Student: Which surface of the target does this binder cover? The target is a C-type lysozyme inhibitor domain-containing protein from Sphingomicrobium, and the binder is a 74-residue minibinder.
Target sequence: MKRNAFFLLPLLALATPAYATQGIACSATDDSGVVISLGSGTIPAPTWWANERVGEDWLRLDVGMRWIDDEVIRVMFVADDGVSRAGLLTAKSTGDWSYEGKLERDGIVIPMRCEPN
Starting binder sequence: MERYELDLEKDSKGKIILILIKYDEDDGDEVLKTKYFDFEEIKDLDDDELEEYISKYFPDVPVIPLLKNAIESL

This is the structural model for those sequences.
């Protein structure tokens, strides 16, 4: 029987500012209809999950890199190989609990707005 | 399936910390291994130096191409 490893708490204390950004909803500001939901895992929550709205479904987007804080959102999505860059979401805080930026994917740039859920 | 994610944080002094995470995406994204890197120590490494440095901790082939794609996306 395989024993699961204990979670390992990071050296950073519970007082890290990152706790304020656990759920983020991003929508295109043009007529493309793109909607992406960003969330972090449970405690310990070292990874970020992303889902895109497709019709009535939410389809998982795989995250390869993320930098999310009170000033910026920067998330690189990866293809099914877990390596190849499939898209890049970038946004800057507007100072009113929201972010404005863009999603770059497949050679297309889609303007995006994100805000806390 | 085993996957990798690179998380970046900026500490209170403005230092960028890279957190490389290997996880099993099945059944709740179980974290298998985590390693912290100082961005200043790796940002100027060429491909061969980066591979040598990182492979000591993560010998899996997909980690280096992922790291390069992520750095190019900063």
């Amino acid at each position: 029987m395989k024993r699961n490893a204990f979670f390992l708490l990071p050296l950073l204390a519970l007082a890290t500012p990152a706790y304020a950004t656990q759920g983020i909803a991003c929508s295109a500001t043009d007529d493309s209809g793109v909607v992406i939901s960003l969330g972090s895992g449970t405690i310990p929550a070292p990874t970020w999950w992303a889902n895109e709205r497709v019709g009535e479904d939410w389809l998982r987007l795989d995250v390869g890199m993320r930098w999310i804080d009170d000033e910026v959102i920067r998330v690189m999505f990866v293809a099914d190989d877990g390596v190849s860059r499939a898209g890049l979401l970038t946004a800057k805080s507007t100072g009113d609990w929201s972010y404005e930026g863009k999603l770059e994917r497949d050679g297309i740039v889609i303007p995006m707005r994100c805000e806390p859920n | 399936m085993e996957r990798y994610e690179l998380d970046l944080e900026k500490d209170s002094k403005g230092k960028i910390i890279l957190i490389l995470i290997k996880y099993d995406e099945d059944d709740g994204d179980e974290v298998l291994k985590t390693k912290y890197f100082d961005f200043e120590e790796i940002k100027d490494l060429d491909d061969d130096e980066l591979e040598e440095y990182i492979s000591k901790y993560f010998p899996d082939v997909p980690v280096i191409p992922l790291l390069k794609n992520a750095i190019e996306s900063l």

Tutor: It covers a sheet face and the loops beside it. The target's Met65, Trp67, Met76 and Leu88 offer greasy contacts on the strands, and Pro46, Thr47, Trp49 and Val83 line the loops. Charges are scattered among them: Arg60, Asp62, Arg66, Glu71 and Arg85. The binder's strand 1 pairs with the target strand at Gly64 and Arg66, while its helix 3 lies over Met65, Met76 and Val83. Everything here is computed, not measured: the structures are models, and each effect on binding is judged from how a structure prediction model scored the interface.

Student: Take Glu30Gln/Leu66His. Does the binder become less sticky toward the target?

Tutor: Yes, much less sticky, by prediction, so the starting design remains the incumbent. Glu30, on strand 3, has no steady target contact. Leu66, on helix 3, rests against the target's Gly64, and with the substitutions neither residue has a reliable modelled position. Polar His may suit that spot less well than greasy Leu, though the pair isn't separated.

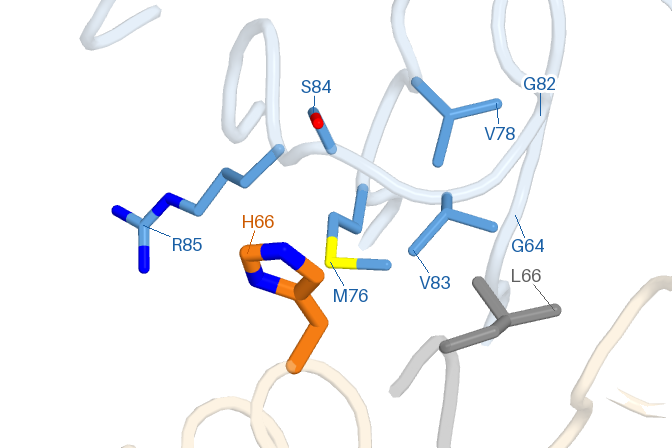
Close-up of Leu66His laid onto the earlier design's pose, with the old side chain gray, the new one orange and target residues, including Gly64 and Val83, blue. Here and below, any dashes link polar atoms that lie close in one sampled model; the description keeps to bonds found in a majority of the models.

Student: Should Asp29Phe/Pro62Ala be considered a gain-of-binding variant?

Tutor: Yes, it is predicted to gain binding, and both substitutions carry forward in the new incumbent. The contacts don't explain why. Loop residue Asp29 sits against the target's Trp49 and forms a salt bridge with Arg60; Phe29 only grazes Arg60. On helix 3, residue 62 touches Val83 lightly before and after. Elsewhere, binder Glu5 loses its hydrogen bond to the backbone of Trp48, and binder Arg3 ends up near the like-charged Arg60.

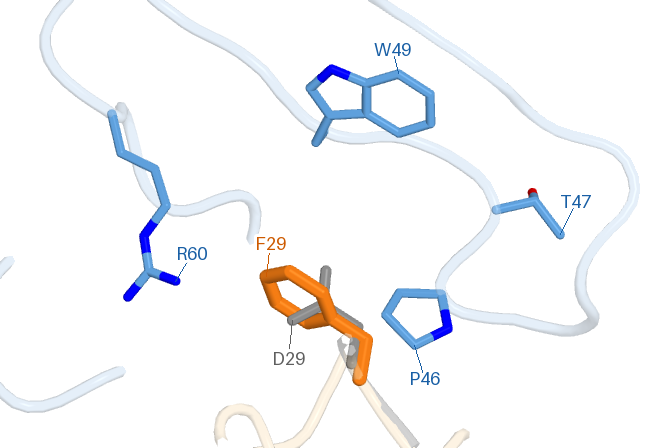
Close-up of Asp29Phe with the target's Pro46, Thr47, Trp49 and Arg60.

Student: How would you characterise the binding outcome of Glu5Asp/Ala62Pro?

Tutor: Severely impaired binding, as modelled; the incumbent stays. On strand 1, Glu5 lies against the target's Val63, whereas Asp5 forms a salt bridge with Arg66. Pro62 restores the starting residue and still meets Val83 only lightly. Binder Arg3 loses its hydrogen bond to the backbone of Asp80. These changes don't clearly account for so large a drop, and the new salt bridge evidently doesn't prevent it.

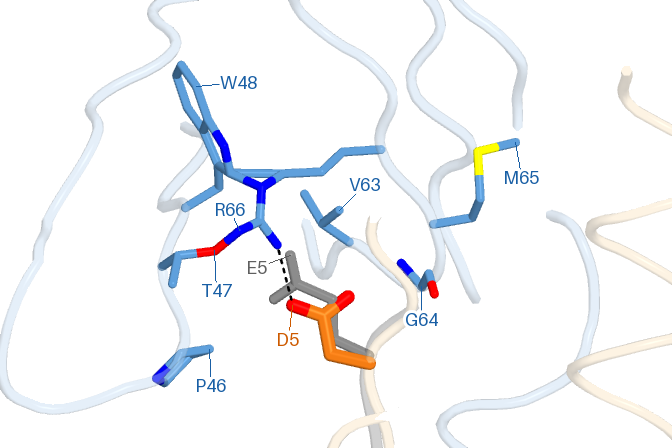
Close-up of Glu5Asp with the target's Thr47, Val63 and Arg66 among the residues drawn.

Student: Is Glu5Leu/Leu8Trp expected to be affinity-enhancing or affinity-reducing?

Tutor: Expected to be strongly reducing, so it is set aside. Leu8, on strand 1, nestles against the target's Met65 and Trp67 and pairs backbone to backbone with Arg66. Glu5 has its contact with Val63. In the new design neither position is modelled with confidence. Trp may simply be too bulky for Leu8's place, but Glu5Leu could share the blame.

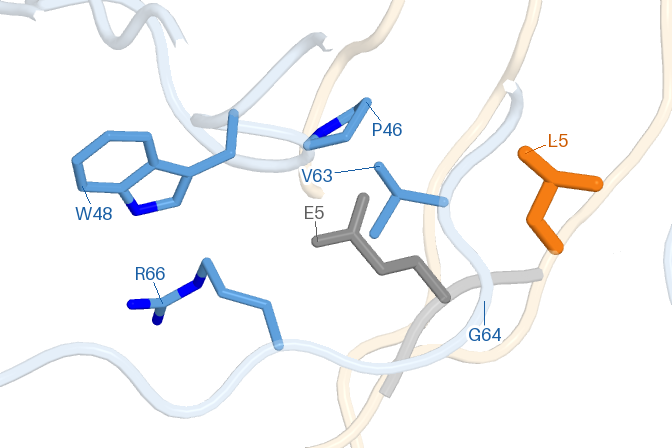
Close-up of Glu5Leu laid onto the earlier design's pose, with the target's Trp48, Val63 and Arg66 among the residues drawn.

Student: With Asn69Asp/Ser73Phe on helix 3, does the binder turn stickier or less sticky?

Tutor: Far less sticky, the prediction says, and the incumbent holds. Asn69 touches the target's Met76 and hydrogen-bonds to the backbone of Val83; Asp69 keeps only the Met76 contact. Ser73 hydrogen-bonds to Arg85 and sits by Leu88. Phe73 lies against both, and its backbone bond to Arg74 survives. Binder Met1 gains a contact with Asp81, but Pro65 loses Val83 and Leu74 loses Met65. The likely cost is the two side-chain hydrogen bonds.

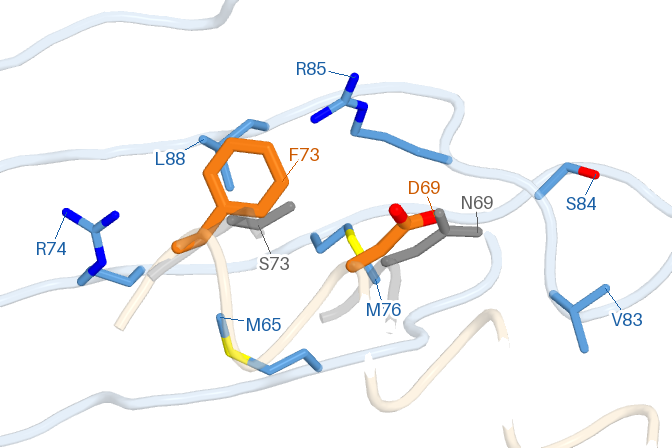
Close-up of Ser73Phe and Asn69Asp with the target's Met76, Val83, Arg85 and Leu88 among the residues drawn.

Student: Is Leu8Met/Glu72Asn a gain-of-binding variant?

Tutor: No, it is predicted to lose a great deal of binding, and the incumbent is unchanged. Met8 keeps the strand pairing with the target's Arg66 and the contact with Met65, but no longer reaches Trp67. Residue 72, on helix 3, has no steady contact either way. The missing Trp67 contact is the plausible reason.

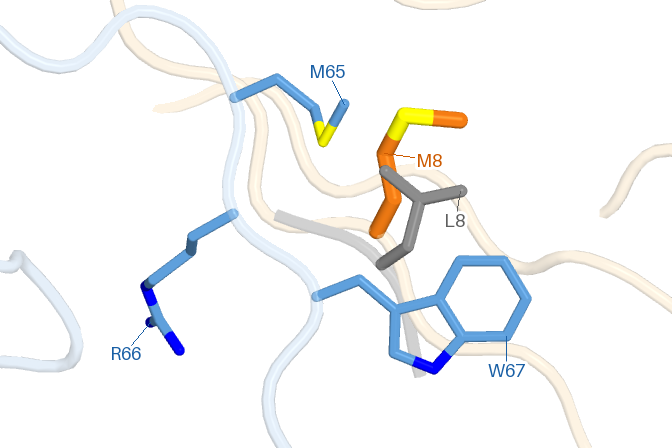
Close-up of Leu8Met with the target's Met65, Arg66 and Trp67.

Student: Characterise Leu8Phe/Pro65Leu for me.

Tutor: Improved binding, by prediction, and both substitutions join the incumbent. Phe8 keeps everything Leu8 has: Met65, Trp67 and the pairing with the target's Arg66. Leu65, on helix 3, still covers Val83. Nearby, binder Glu5 regains its hydrogen bond to the Trp48 backbone, while Glu9 and Lys10 form salt bridges with Arg66 and Glu71. Lys10 gives up Trp67, and Leu74 gives up Met65. Phe probably offers more greasy surface than Leu, though Pro65Leu may contribute.

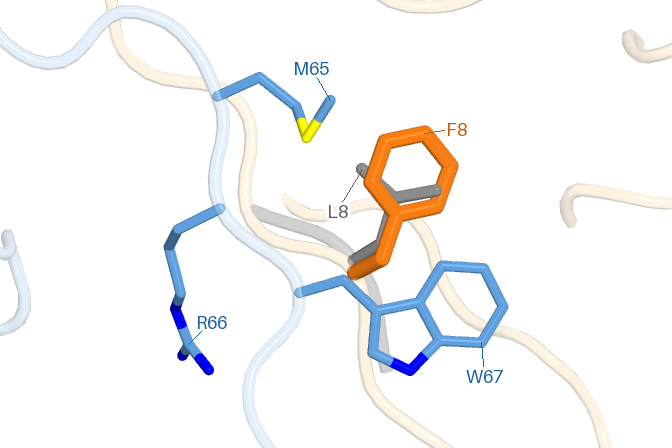
Close-up of Leu8Phe with the target's Met65, Arg66 and Trp67.

Student: And Arg3Thr/Phe8Trp: affinity-enhancing or affinity-reducing?

Tutor: Strongly reducing, it is expected, so neither substitution is kept. Strand 1's Arg3 forms a salt bridge with the target's Asp62 and hydrogen-bonds to the backbone of Asp80. Phe8 covers Met65 and Trp67. Both positions become uncertain in the model. Thr has no charge to pair with Asp62, a likely loss, although Trp8 arrives in the same design.

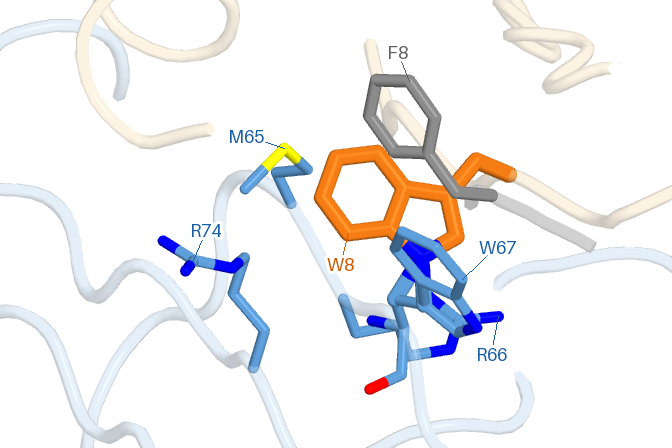
Close-up of Phe8Trp with the target's Met65, Arg66, Trp67 and Arg74.

Student: Does Lys10Phe/Ala70Tyr make the binder stickier?

Tutor: No, it is predicted to become much less sticky, and the incumbent stands. Lys10, on strand 1, has a salt bridge with the target's Glu71. Ala70, on helix 3, fits against Met65. Neither replacement settles into a dependable position. Tyr is far larger than Ala and may crowd the helix away from Met65, but the loss of Lys10's charge can't be ruled out.

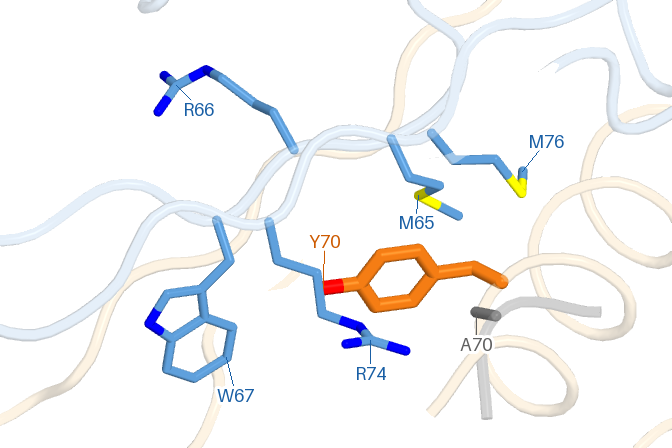
Close-up of Ala70Tyr with the target's Met65, Trp67 and Met76 among the residues drawn.

Student: Should Ala62Met/Leu74Gln count as gain-of-binding?

Tutor: No, a large loss of binding is predicted, and the incumbent remains. Ala62 only brushes the target's Val83. Leu74, near the binder's C-terminus, lies against Trp67, and its backbone hydrogen-bonds to the target's Arg74. Both contacts become unreliable. Polar Gln is probably a poorer partner for Trp67 than Leu is, with Ala62Met as a possible accomplice.

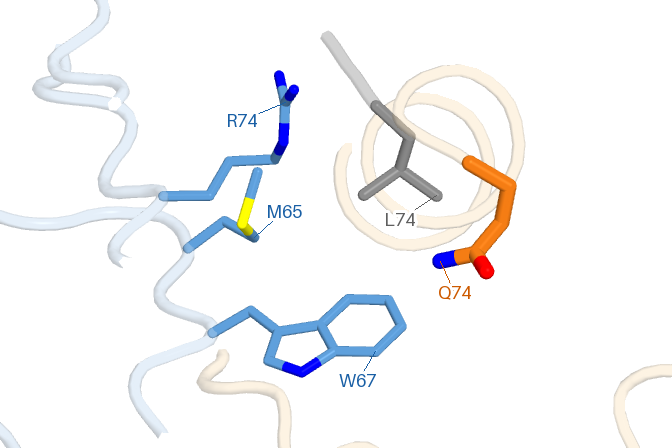
Close-up of Leu74Gln laid onto the earlier design's pose, with the target's Met65, Trp67 and Arg74.

Student: What is the binding outcome of Ile16Leu/Leu66Ile?

Tutor: Essentially unchanged binding, as predicted, so the incumbent is retained. On strand 2, residue 16 sits against the target's Trp67 with either side chain. On helix 3, residue 66 touches Gly64 and Val83 with either. Ile and Leu are similar in size and greasiness, which fits the result.

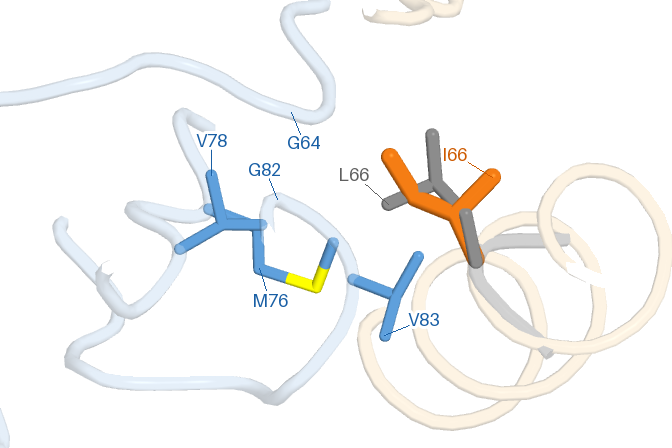
Close-up of Leu66Ile with the target's Gly64, Met76 and Val83 among the residues drawn.

Student: Is Glu5Ser/Ile64Val expected to enhance affinity or reduce it?

Tutor: Expected to do neither, and the incumbent keeps its place. Glu5 touches the target's Thr47 and Val63 and hydrogen-bonds to the Trp48 backbone; Ser5 just grazes Val63 and Gly64. Residue 64, on helix 3, has no steady contact in either design. Binder Glu9 loses its salt bridge with Arg66, while Val31 gains Ala45. Glu5's contacts may therefore be worth little here.

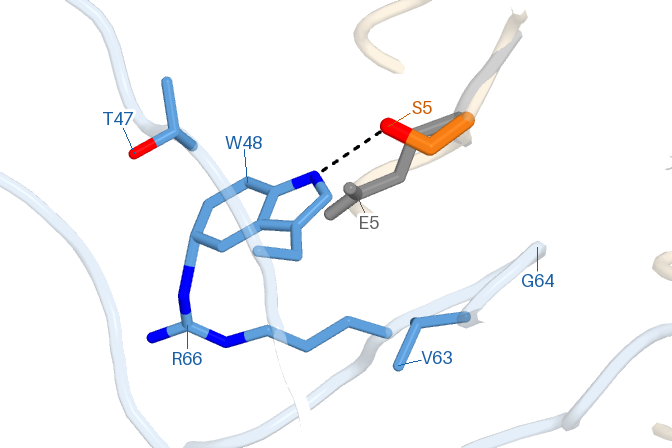
Close-up of Glu5Ser with the target's Thr47, Trp48 and Val63 among the residues drawn.

Student: With Tyr4Gly/Leu74Gln, is the binder less sticky?

Tutor: Yes, far less sticky in the prediction, and the incumbent is kept. Strand 1's Tyr4 makes only light contact with the target's Val63 and Gly64. Leu74 again gives up a dependable place against Trp67. Both designs carrying Gln74 fall badly, which hints that a greasy side chain matters there, but each has a second substitution.

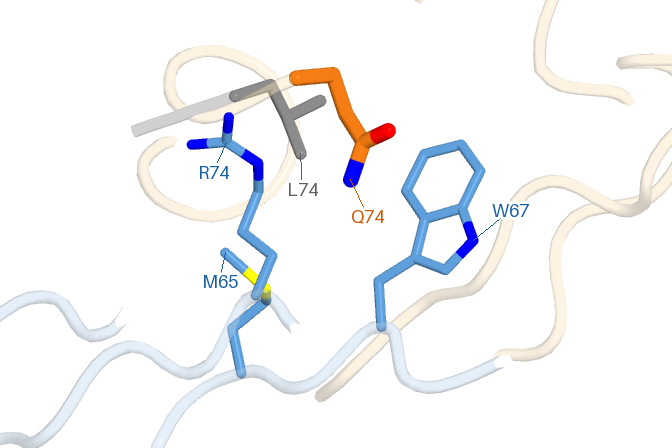
Close-up of Leu74Gln laid onto the earlier design's pose, with the target's Met65, Trp67 and Arg74.

Student: Would you call Glu5Ser/Phe29Ser gain-of-binding?

Tutor: Yes, a gain is predicted, and both Ser residues enter the new incumbent. Ser5 now sits against the target's Pro46 and Trp49 and hydrogen-bonds to the Val63 backbone. Phe29 lies on Arg60, whereas Ser29 contacts and hydrogen-bonds to Thr47. Binder Tyr23 gains Pro46; Asp7 and Glu9 lose contacts with Arg66, and Ile21 loses Thr47. The new polar bond to Thr47, which Phe's side chain can't make, may help. Glu5Ser looked neutral alongside Ile64Val, but that doesn't isolate Phe29Ser.

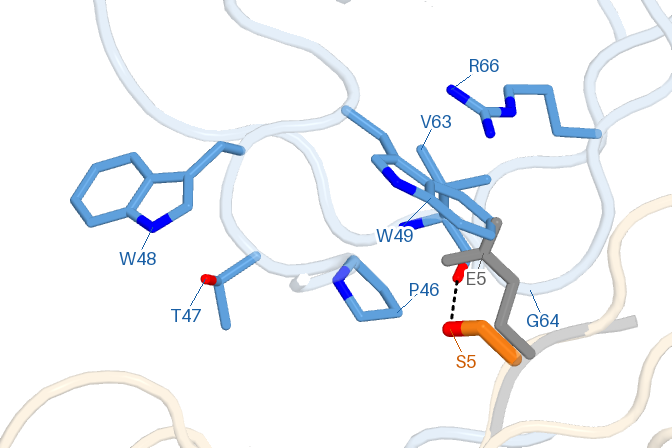
Close-up of Glu5Ser with the target's Pro46, Trp49 and Val63 among the residues drawn.

Student: Characterise Ile17Leu/Ser29Pro.

Tutor: Greatly impaired binding, by prediction; the incumbent stays. Pro29 touches the target's Pro44, Ala45 and Thr47, but the hydrogen bond to Thr47 is gone. Residue 17, on strand 2, has no steady contact before or after. Binder Ser5 gains Gly64 and Lys10 gains Trp67, while Tyr23 loses Pro46 and Glu25 moves away from like-charged Asp62. Losing the Thr47 bond is a reasonable suspect, since Pro's side chain can't replace it.

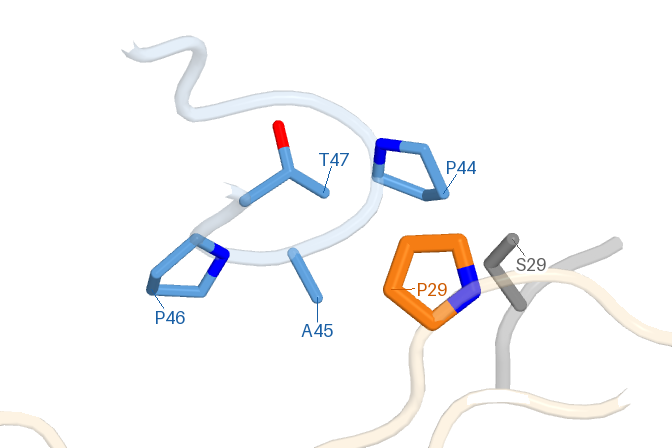
Close-up of Ser29Pro, with the old binder laid onto the new pose and the target's Pro44, Ala45, Pro46 and Thr47.

Student: Is Ser5Asn/Phe8Glu affinity-enhancing or affinity-reducing?

Tutor: Strongly reducing, on the model's expectation, so the incumbent is untouched. Ser5's contacts with the target's Pro46, Trp49 and Val63 become unreliable, as do Phe8's with Met65 and Trp67. A charged Glu is likely a poor match for that greasy pair, though Ser5Asn may add to the loss.

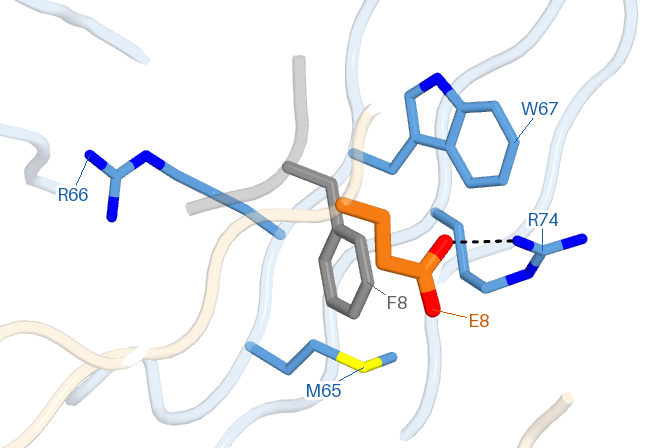
Close-up of Phe8Glu with the target's Met65, Arg66, Trp67 and Arg74.

Student: Which design is best overall?

Tutor: The Glu5Ser/Phe29Ser design, which also carries Pro62Ala, Leu8Phe and Pro65Leu. It is predicted to bind far better than the start.
Final binder sequence: MERYSLDFEKDSKGKIILILIKYDEDDGSEVLKTKYFDFEEIKDLDDDELEEYISKYFPDVAVILLLKNAIESL

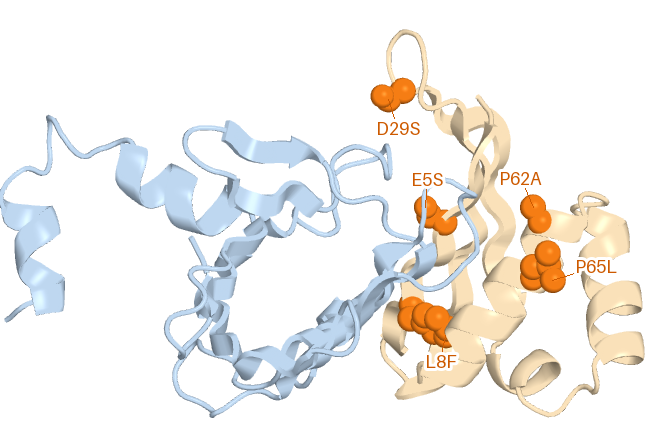
The whole final complex, with the target pale blue, the binder pale orange and the side chains that differ from the start shown as orange spheres.

Student: So what does this target want from a binder?

Tutor: The predictions favor a greasy core framed by polar contacts. At binder position 8, facing the target's Met65 and Trp67, they favor Phe, with Leu workable; designs with Met, Trp or Glu there all fall. Leu or Ile suits position 66, Ile or Leu position 16, and Leu position 74, where Gln is best avoided. Position 70 seems to want something small, like Ala.

Around that core, keep Arg3 for Asp62, Lys10 for Glu71, and the hydrogen-bonding Asn69 and Ser73. Near Thr47, Ser29 is favored and Pro29 is not. Position 5 accepts Ser or Glu, while Asp, Leu and Asn appear only in losing designs. Because every design pairs two substitutions, these are leanings rather than isolated effects, and whether any of these designs truly binds remains unknown.